# Minibinder design against a bacterial transglutaminase-like domain-containing protein

Target, a bacterial transglutaminase-like domain-containing protein: MTIRRESPLDPSARSSGAAEDLSAFLKSTPFIQSDHPKIRQKLAEIITPGDPDGVKAEKLVAWVHDNLEKRPVLSVPNALETLENRVGDCNEHAVLLAAFARAAGIPAEMEAGVVYLRGRFFYHAWNVLYLRDRGGWVTADAVLGQMPADVTHIRFVRGGADRQLDLVGLIGRLKLDILEMER

Starting binder: GDRFRYLKVRITLDNLTVILYTDADGNYTAEVYDDDDDDDRPVIRVEADAGDGFPVDDMSVYFRLLSDDDVAVVVEVRYRDGSREVYELEVRRR

This is the structural model for those sequences.
Amino acid sequence: MTIRRESPLDPSARSSGAAEDLSAFLKSTPFIQSDHPKIRQKLAEIITPGDPDGVKAEKLVAWVHDNLEKRPVLSVPNALETLENRVGDCNEHAVLLAAFARAAGIPAEMEAGVVYLRGRFFYHAWNVLYLRDRGGWVTADAVLGQMPADVTHIRFVRGGADRQLDLVGLIGRLKLDILEMER
Amino acid sequence: GDRFRYLKVRITLDNLTVILYTDADGNYTAEVYDDDDDDDRPVIRVEADAGDGFPVDDMSVYFRLLSDDDVAVVVEVRYRDGSREVYELEVRRR
Repeated sequence: MTIRRESPLDPSARSSGAAEDLSAFLKSTPFIQSDHPKIRQKLAEIITPGDPDGVKAEKLVAWVHDNLEKRPVLSVPNALETLENRVGDCNEHAVLLAAFARAAGIPAEMEAGVVYLRGRFFYHAWNVLYLRDRGGWVTADAVLGQMPADVTHIRFVRGGADRQLDLVGLIGRLKLDILEMER
Repeated sequence: GDRFRYLKVRITLDNLTVILYTDADGNYTAEVYDDDDDDDRPVIRVEADAGDGFPVDDMSVYFRLLSDDDVAVVVEVRYRDGSREVYELEVRRR
């Protein structure tokens, strides 16, 4: 049995971890193409530059929720293709929201795990966004139109597609049982 | 609204069991059991403090396959200030 700890927190260093790593969550990548002109142009149509980050995030979640046909696609998820085609499942919603958020200066990453819907657990992907006006990292689900994502979301991984492949193998081996659930 | 406000779920992989409690107010509890242990107490119990001391951003629970014979469950608590605590239990698989 191994217990690994990075805490307890030194009070003098409380915010250092999140501050040090935020630049990585702002980068444009081959799949989260946040510096592409089409992404930036659409972003400017959705958000108001003077709004607090949380308000910008709410607008982005709503836009992605309302503007994608929710269907599986065969291509590898990426923000630009998703924006151009306006169709995708949870992975496409998550990658597009991440691209918009990063283009708006909001640190963002993809998360994956399962969601409990209609009596079953399903593979699901969503986002986490760093919202300074909301005290830090807040989850967001553009498929379901939620910010924060509700308690039915169980995160197993944060990060890119290679982490998500490990998750597919893992989900097939997990047994998940609801013991209690309340509205 | 129509959102769920509380969830208690059991997640099992081989001989490891996690009971996860979450609510919409940001309170989290994770209990980790080694099912082969004859003690019915959890090996790891983590409660995220909902008080005003160190507000929690999230708790995540995941499993790692370490080898053909070994698995681990990891409980990670991330606090609003960016600090985190990581608890890991490694056991031999069945």

All structures and outcomes here are computational predictions, with no experimental check.

Trial 1. With R10L+D81L+L89A, predicted affinity is far lower, and the starting design remains the running best. Binder Leu10 keeps the backbone hydrogen bond to target Asp177 and still lies against target Leu179, but it cannot make arginine's salt bridge to that aspartate. The other mutations give up contacts with target Arg14 and Met1. The lost charge pair is a plausible cause, though the three effects cannot be separated.

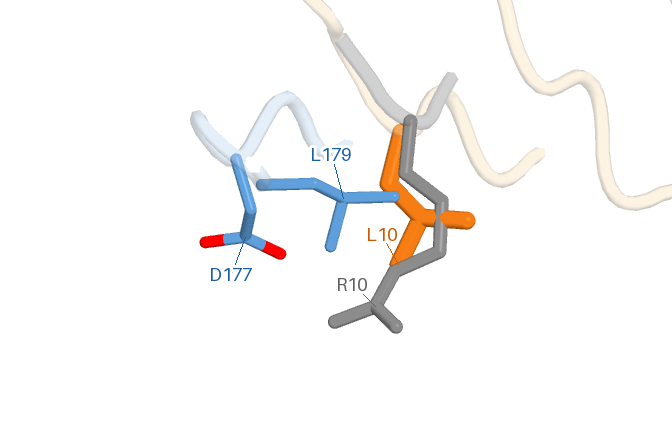
R10L beside target Asp177 and Leu179, with the old side chain in gray, the new one in orange and target residues in blue. Here and below, any dashes link polar atoms that lie close in one sampled model; the discussion ignores those that don't recur across predictions.

Trial 2. F4I+V43T+V61Y ranks lower than the running best and is dropped. In the binder's N-terminal loop, Ile4 keeps phenylalanine's contacts with target Thr152 and Met181 but trades Arg183 for Val151. Binder Thr43 loses target Met1, and the larger side chain at position 61 adds no firm contact. The binder shifts and loses contacts with target Arg173 and Leu174, which may explain the decline.

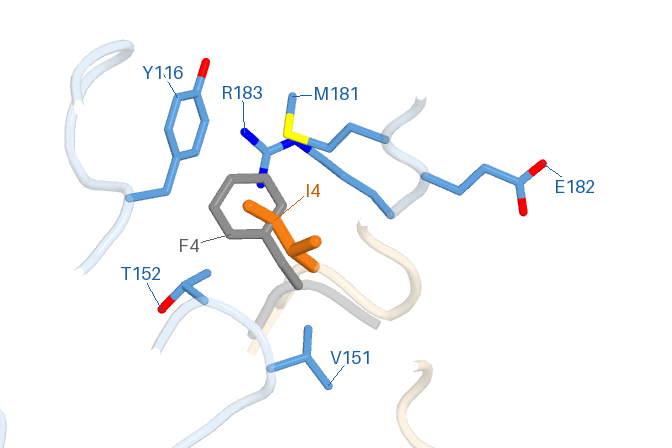
F4I among target Val151, Thr152, Met181 and Arg183.

Trial 3. R3E+R80L is predicted to bind more weakly, so the running best stays. Both binder arginines sit in loops and hydrogen bond to the target backbone, Arg3 at Pro148 and Arg80 at Gly135. Neither a glutamate nor a leucine side chain can donate such a bond, and both only graze the target, a likely source of the loss.

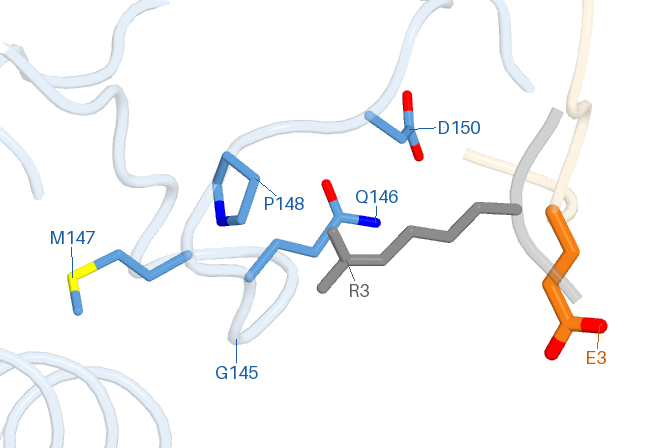
R3E near target Gln146, Pro148 and Asp150.

Trial 4. R78S+R84S underperforms in silico and is set aside. Serine at binder position 78 removes a positive charge from beside target Arg155 and Arg158, which should ease repulsion, while serine at 84 forfeits a salt bridge to target Glu6. The binder also moves, and its Arg3 comes away from the target. These losses may outweigh any electrostatic relief.

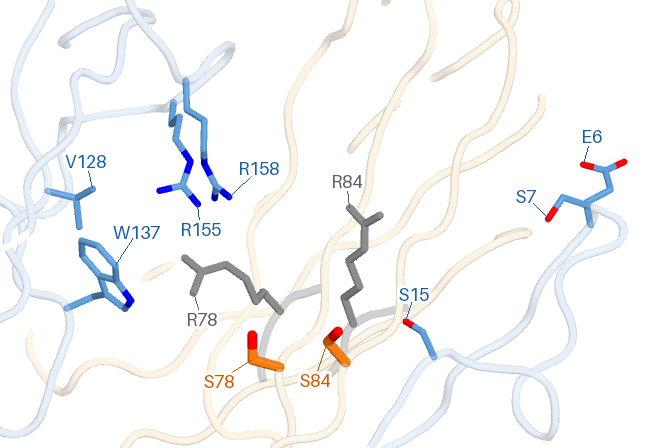
R84S and R78S with target Glu6, Arg155 and Arg158.

Trial 5. The predicted effect of R10Y+D14Q is strongly negative, and neither mutation is kept. In the running best, binder Arg10 and Asp14 form salt bridges with target Asp177 and Arg173, respectively. With both made neutral, the binder cannot be placed reliably, so its new contacts are unknown. Together with trial 1, this suggests that Arg10 matters, although neither trial changes it alone.

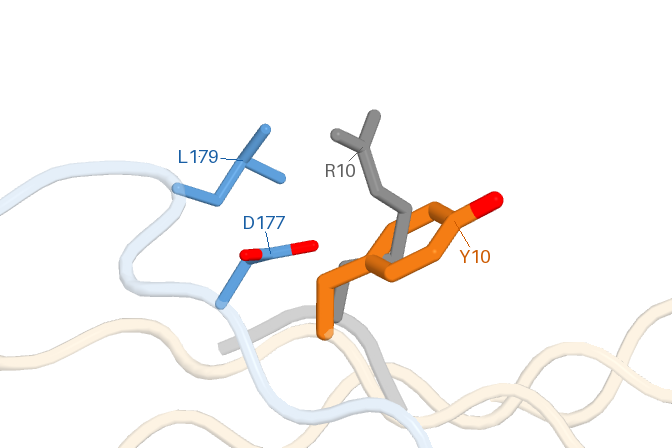
R10Y with target Asp177 and Leu179.

Trial 6. E47R+D57L+E90A is predicted to bind more tightly and becomes the running best. On binder strand 5, Asp57 hardly reaches the target, whereas Leu57 settles against target Val128, Trp137 and Val138. This nonpolar patch suits leucine better than a carboxylate, which is costly to remove from water. Binder Arg47 and Ala90 make no lasting target contact, so Leu57 is the likeliest contributor, though it is not tested alone. Binder Glu76 also gains a salt bridge to target Arg155.

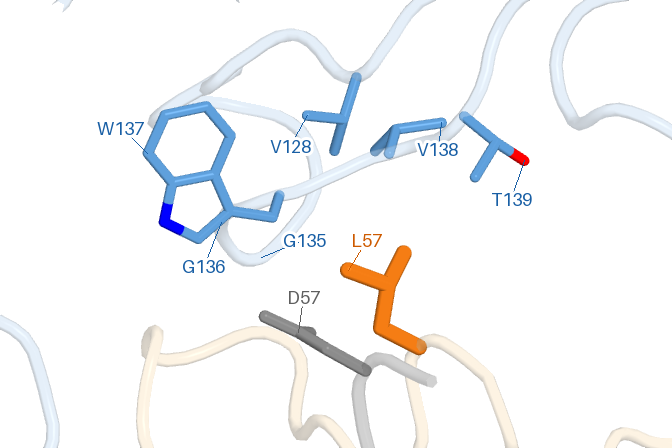
D57L beside target Val128, Trp137 and Val138.

Trial 7. E76Y+R84Y+Y87H leaves predicted affinity about the same and is not adopted. Binder Tyr76 still rests on target Arg158 but lacks glutamate's salt bridges to it and to Arg155. Binder Tyr84 lets go of target Glu6, and His87 loses target Ile3. Either these interactions count for little, or renewed contacts with target Gln146 and Arg173 make up for them.

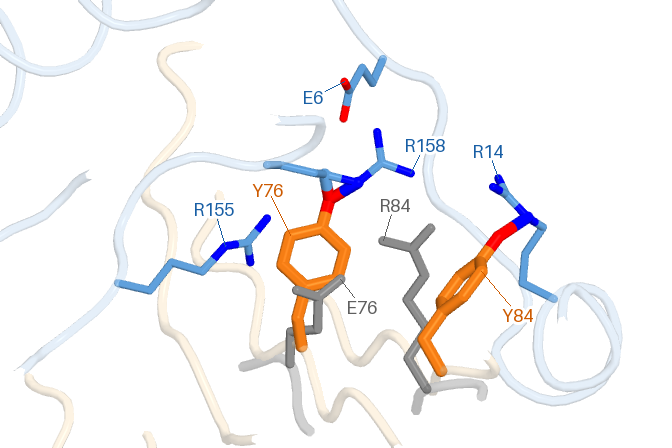
R84Y and E76Y with target Glu6, Arg14, Arg155 and Arg158.

Trial 8. L7V+L65I+R80E ranks lower, leaving the running best in place. On binder strand 1, Leu7 touches target Val151, Ile178 and Met181, while the shorter valine reaches only Val151. Binder Glu80 loses arginine's hydrogen bonds to the target backbone at Arg134 and Trp137, and position 65 stays marginal with either residue. Reduced packing and the lost bonds are both plausible causes, the latter echoing trial 3.

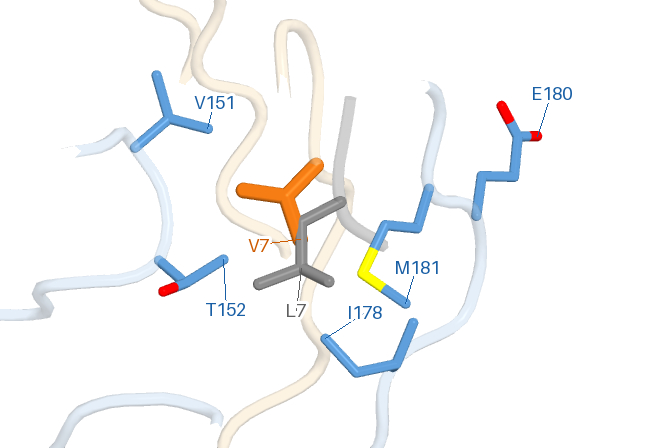
L7V with target Val151, Ile178 and Met181.

Trial 9. K8V+D14E+R84S ranks about level with the running best, which is retained. Like lysine, binder Val8 pairs with the backbone of target Leu179 and Glu180 and lies against both, so this pairing apparently does not need lysine. Binder Glu14 stays at the fringe of target Arg173. Binder Ser84 releases target Glu6, but the binder shifts and brings its Phe54 and Tyr79 onto target Arg14, possibly in compensation.

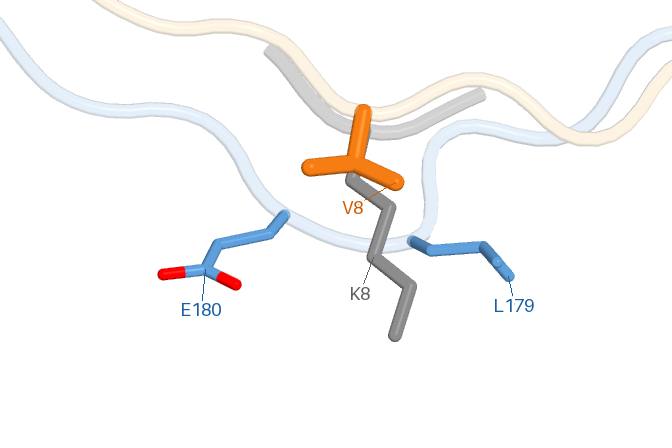
K8V alongside target Leu179 and Glu180.

Trial 10. The predicted effect of F63Y+E88A is roughly neutral, and the pair is not carried forward. Binder Tyr63 keeps the aromatic contact with target Leu174 and also reaches Leu170, while binder Ala88 loses a backbone hydrogen bond to target Thr2. As the binder repositions, it exchanges contacts with target Met1 and Arg5 for others at Arg14, seemingly an even trade.

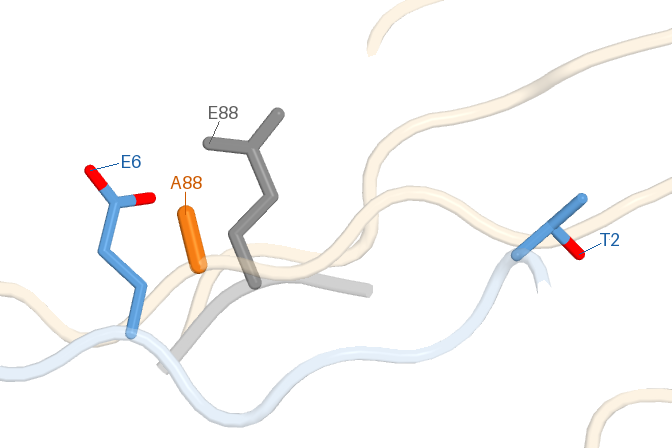
E88A with target Thr2 and Glu6.

Trial 11. R5I+I11A+S60A performs about as well in silico, and the running best is unchanged. Binder Ile5 preserves the backbone pairing with target Glu182. The small Ala11 keeps target Phe156 but loses Leu174 and Leu176, and binder Ala60 lacks the hydroxyl that bonded to target Arg155. New contacts, including a backbone hydrogen bond from binder Val61 to target Arg155, may offset these losses.

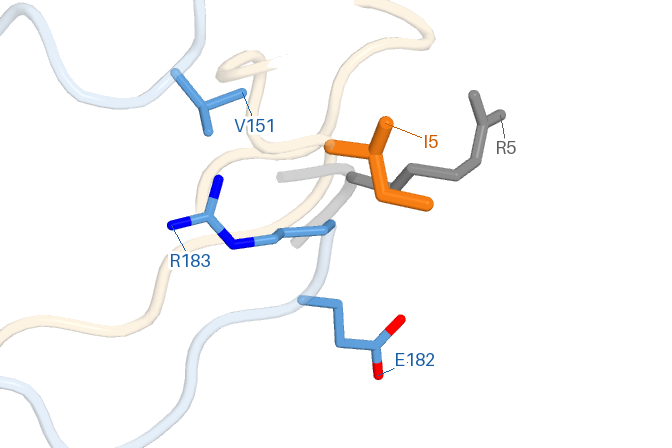
R5I next to target Glu182 and Arg183.

Trial 12. With F4P+Y62A, predicted affinity is essentially unchanged, so the running best stays. Binder Pro4 gives up target Arg183 but still fits against Thr152 and Met181, suggesting that a compact ring can stand in for phenylalanine. Binder Ala62 touches target Val157, where tyrosine leaned on Arg158, and binder Arg3 gains a salt bridge to target Asp150.

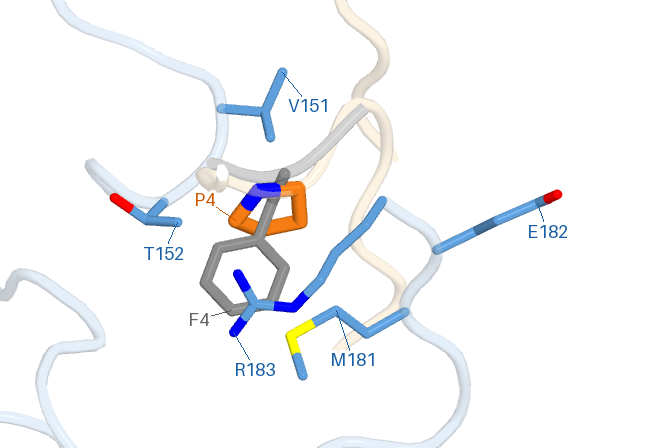
F4P near target Thr152, Met181 and Arg183.

Trial 13. F4P+L7M+R78A outperforms the running best in silico and replaces it. Binder Met7, longer and more flexible than leucine, retains target Val151, Ile178 and Met181 and adds Thr152 and Ile154. Binder Ala78 gives up a salt bridge to target Glu111 but removes a like charge beside target Arg155, and the binder shifts. Since F4P was part of a neutral trial and R78S part of a negative one, fuller packing by Met7 is an attractive explanation, though unproven.

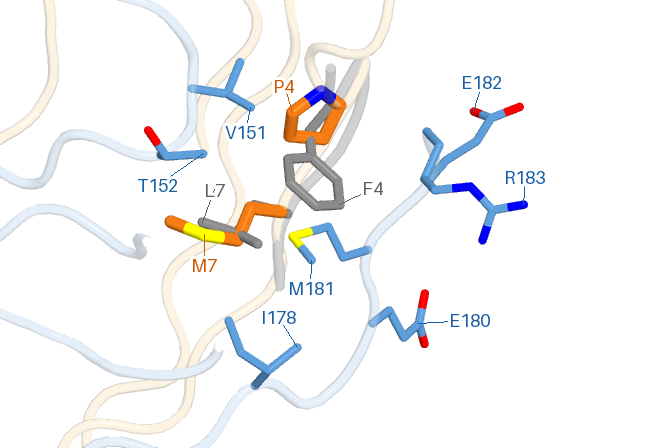
L7M and F4P among target Val151, Thr152, Ile178 and Met181.

Trial 14. Predicted affinity is higher with R45T+R84S, and both mutations join the running best. Neither binder arginine holds the target steadily at this stage. Afterward, Thr45 still makes no stable contact and Ser84 only brushes target Ser15, so the contacts do not explain the gain. R84S has also appeared in a negative and a neutral trial and cannot be called favorable in itself.

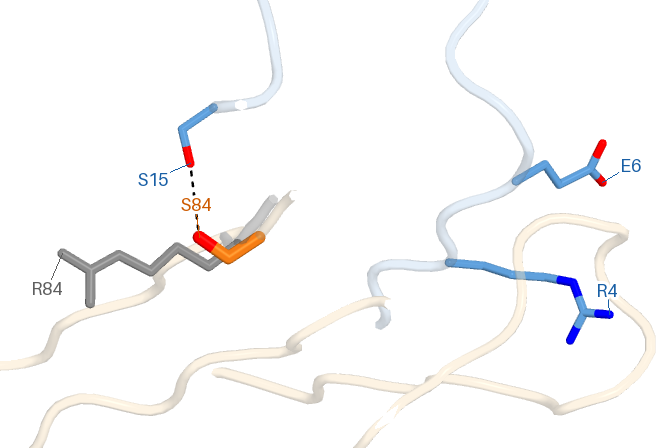
R84S with target Arg4, Glu6 and Ser15.

Trial 15. K8L+S60W is predicted to bind far more weakly and is discarded. Binder Leu8 keeps its backbone pairing but loses the salt bridge that Lys8 now makes to target Glu180. Binder Trp60 lies against target Arg155, as serine did, yet the binder moves and its Arg5 unpairs from target Glu182. Valine at 8 and alanine at 60 were tolerated earlier, so tryptophan's bulk is the stronger suspect, though the lost salt bridge may contribute.

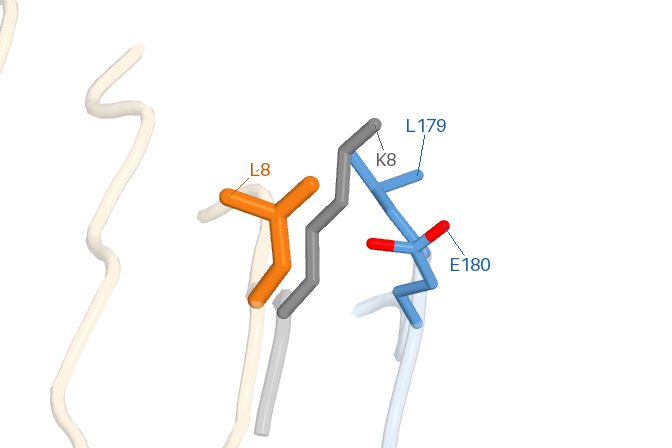
K8L alongside target Leu179 and Glu180.

Trial 16. R5Q+F54V+D58Y has a negative predicted effect, and the running best stands. Binder Gln5 keeps the backbone bond to target Glu182 but leaves Arg183, and binder Val54 loses the aromatic ring's contact with target Arg14. Binder Tyr58 hydrogen bonds to target Glu111 and Arg155 and touches Thr139, at the cost of aspartate's salt bridge to Arg155. Its added contacts apparently do not repay the combined losses.

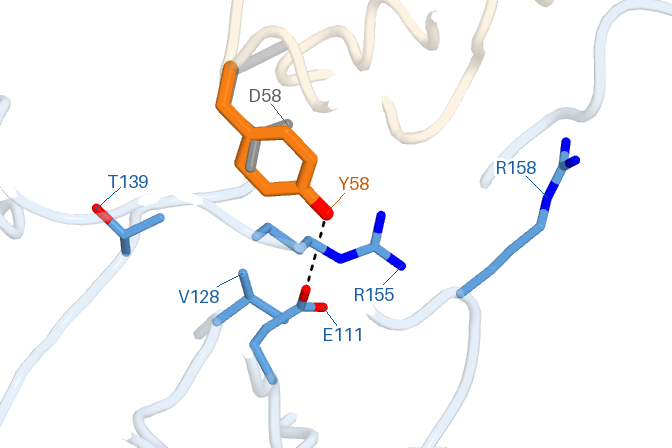
D58Y among target Glu111, Thr139 and Arg155.

Trial 17. L13Y+F54Y ranks about the same as the running best and is not kept. Binder Tyr13 preserves leucine's contacts with target Arg173 and Leu174, adds Leu170 and hydrogen bonds to Arg173. Binder Tyr54, however, leaves target Arg14, and a few contacts lapse elsewhere, so gains and losses may cancel.

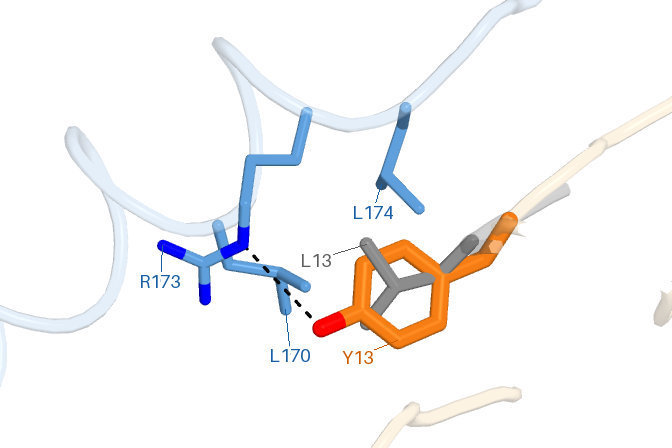
L13Y beside target Leu170, Arg173 and Leu174.

The best design overall comes from trial 14. It carries F4P+L7M+R45T+E47R+D57L+R78A+R84S+E90A, ranks far higher than the start and has a confidently predicted interface.

Final binder: GDRPRYMKVRITLDNLTVILYTDADGNYTAEVYDDDDDDDRPVITVRADAGDGFPVLDMSVYFRLLSDDDVAVVVEVAYRDGSSEVYELAVRRR

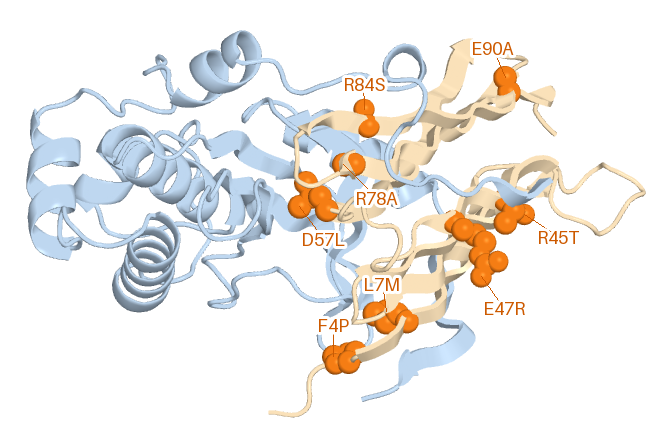
The final complex, with the target in pale blue, the binder in pale orange and side chains that differ from the start as orange spheres.

The predictions favor a binder whose first strand pairs, backbone to backbone, with the target strand running from Lys175 to Glu182. Along it, binder position 7 appears to want a long, flexible hydrophobic residue such as methionine, which in the final model contacts target Tyr116, Phe121, Val151, Thr152, Ile178 and Met181. Binder position 10 is best left as arginine, opposite target Asp177. Elsewhere on the binder, the favored pattern is leucine at 57 for target Val128, Trp137 and Val138, aspartate at 58 and a small residue at 60 beside target Arg155, and arginine at 80 to bond with the target backbone at Arg134 and Trp137.

The predictions argue against neutralizing binder Arg10, replacing Arg80, shortening residue 7 or putting a bulky ring at 60. Binder positions 11, 13, 62 and 63 appear more tolerant, and extra contacts alone do not ensure a higher rank. Because every trial combines mutations, each of these single-position preferences remains an inference.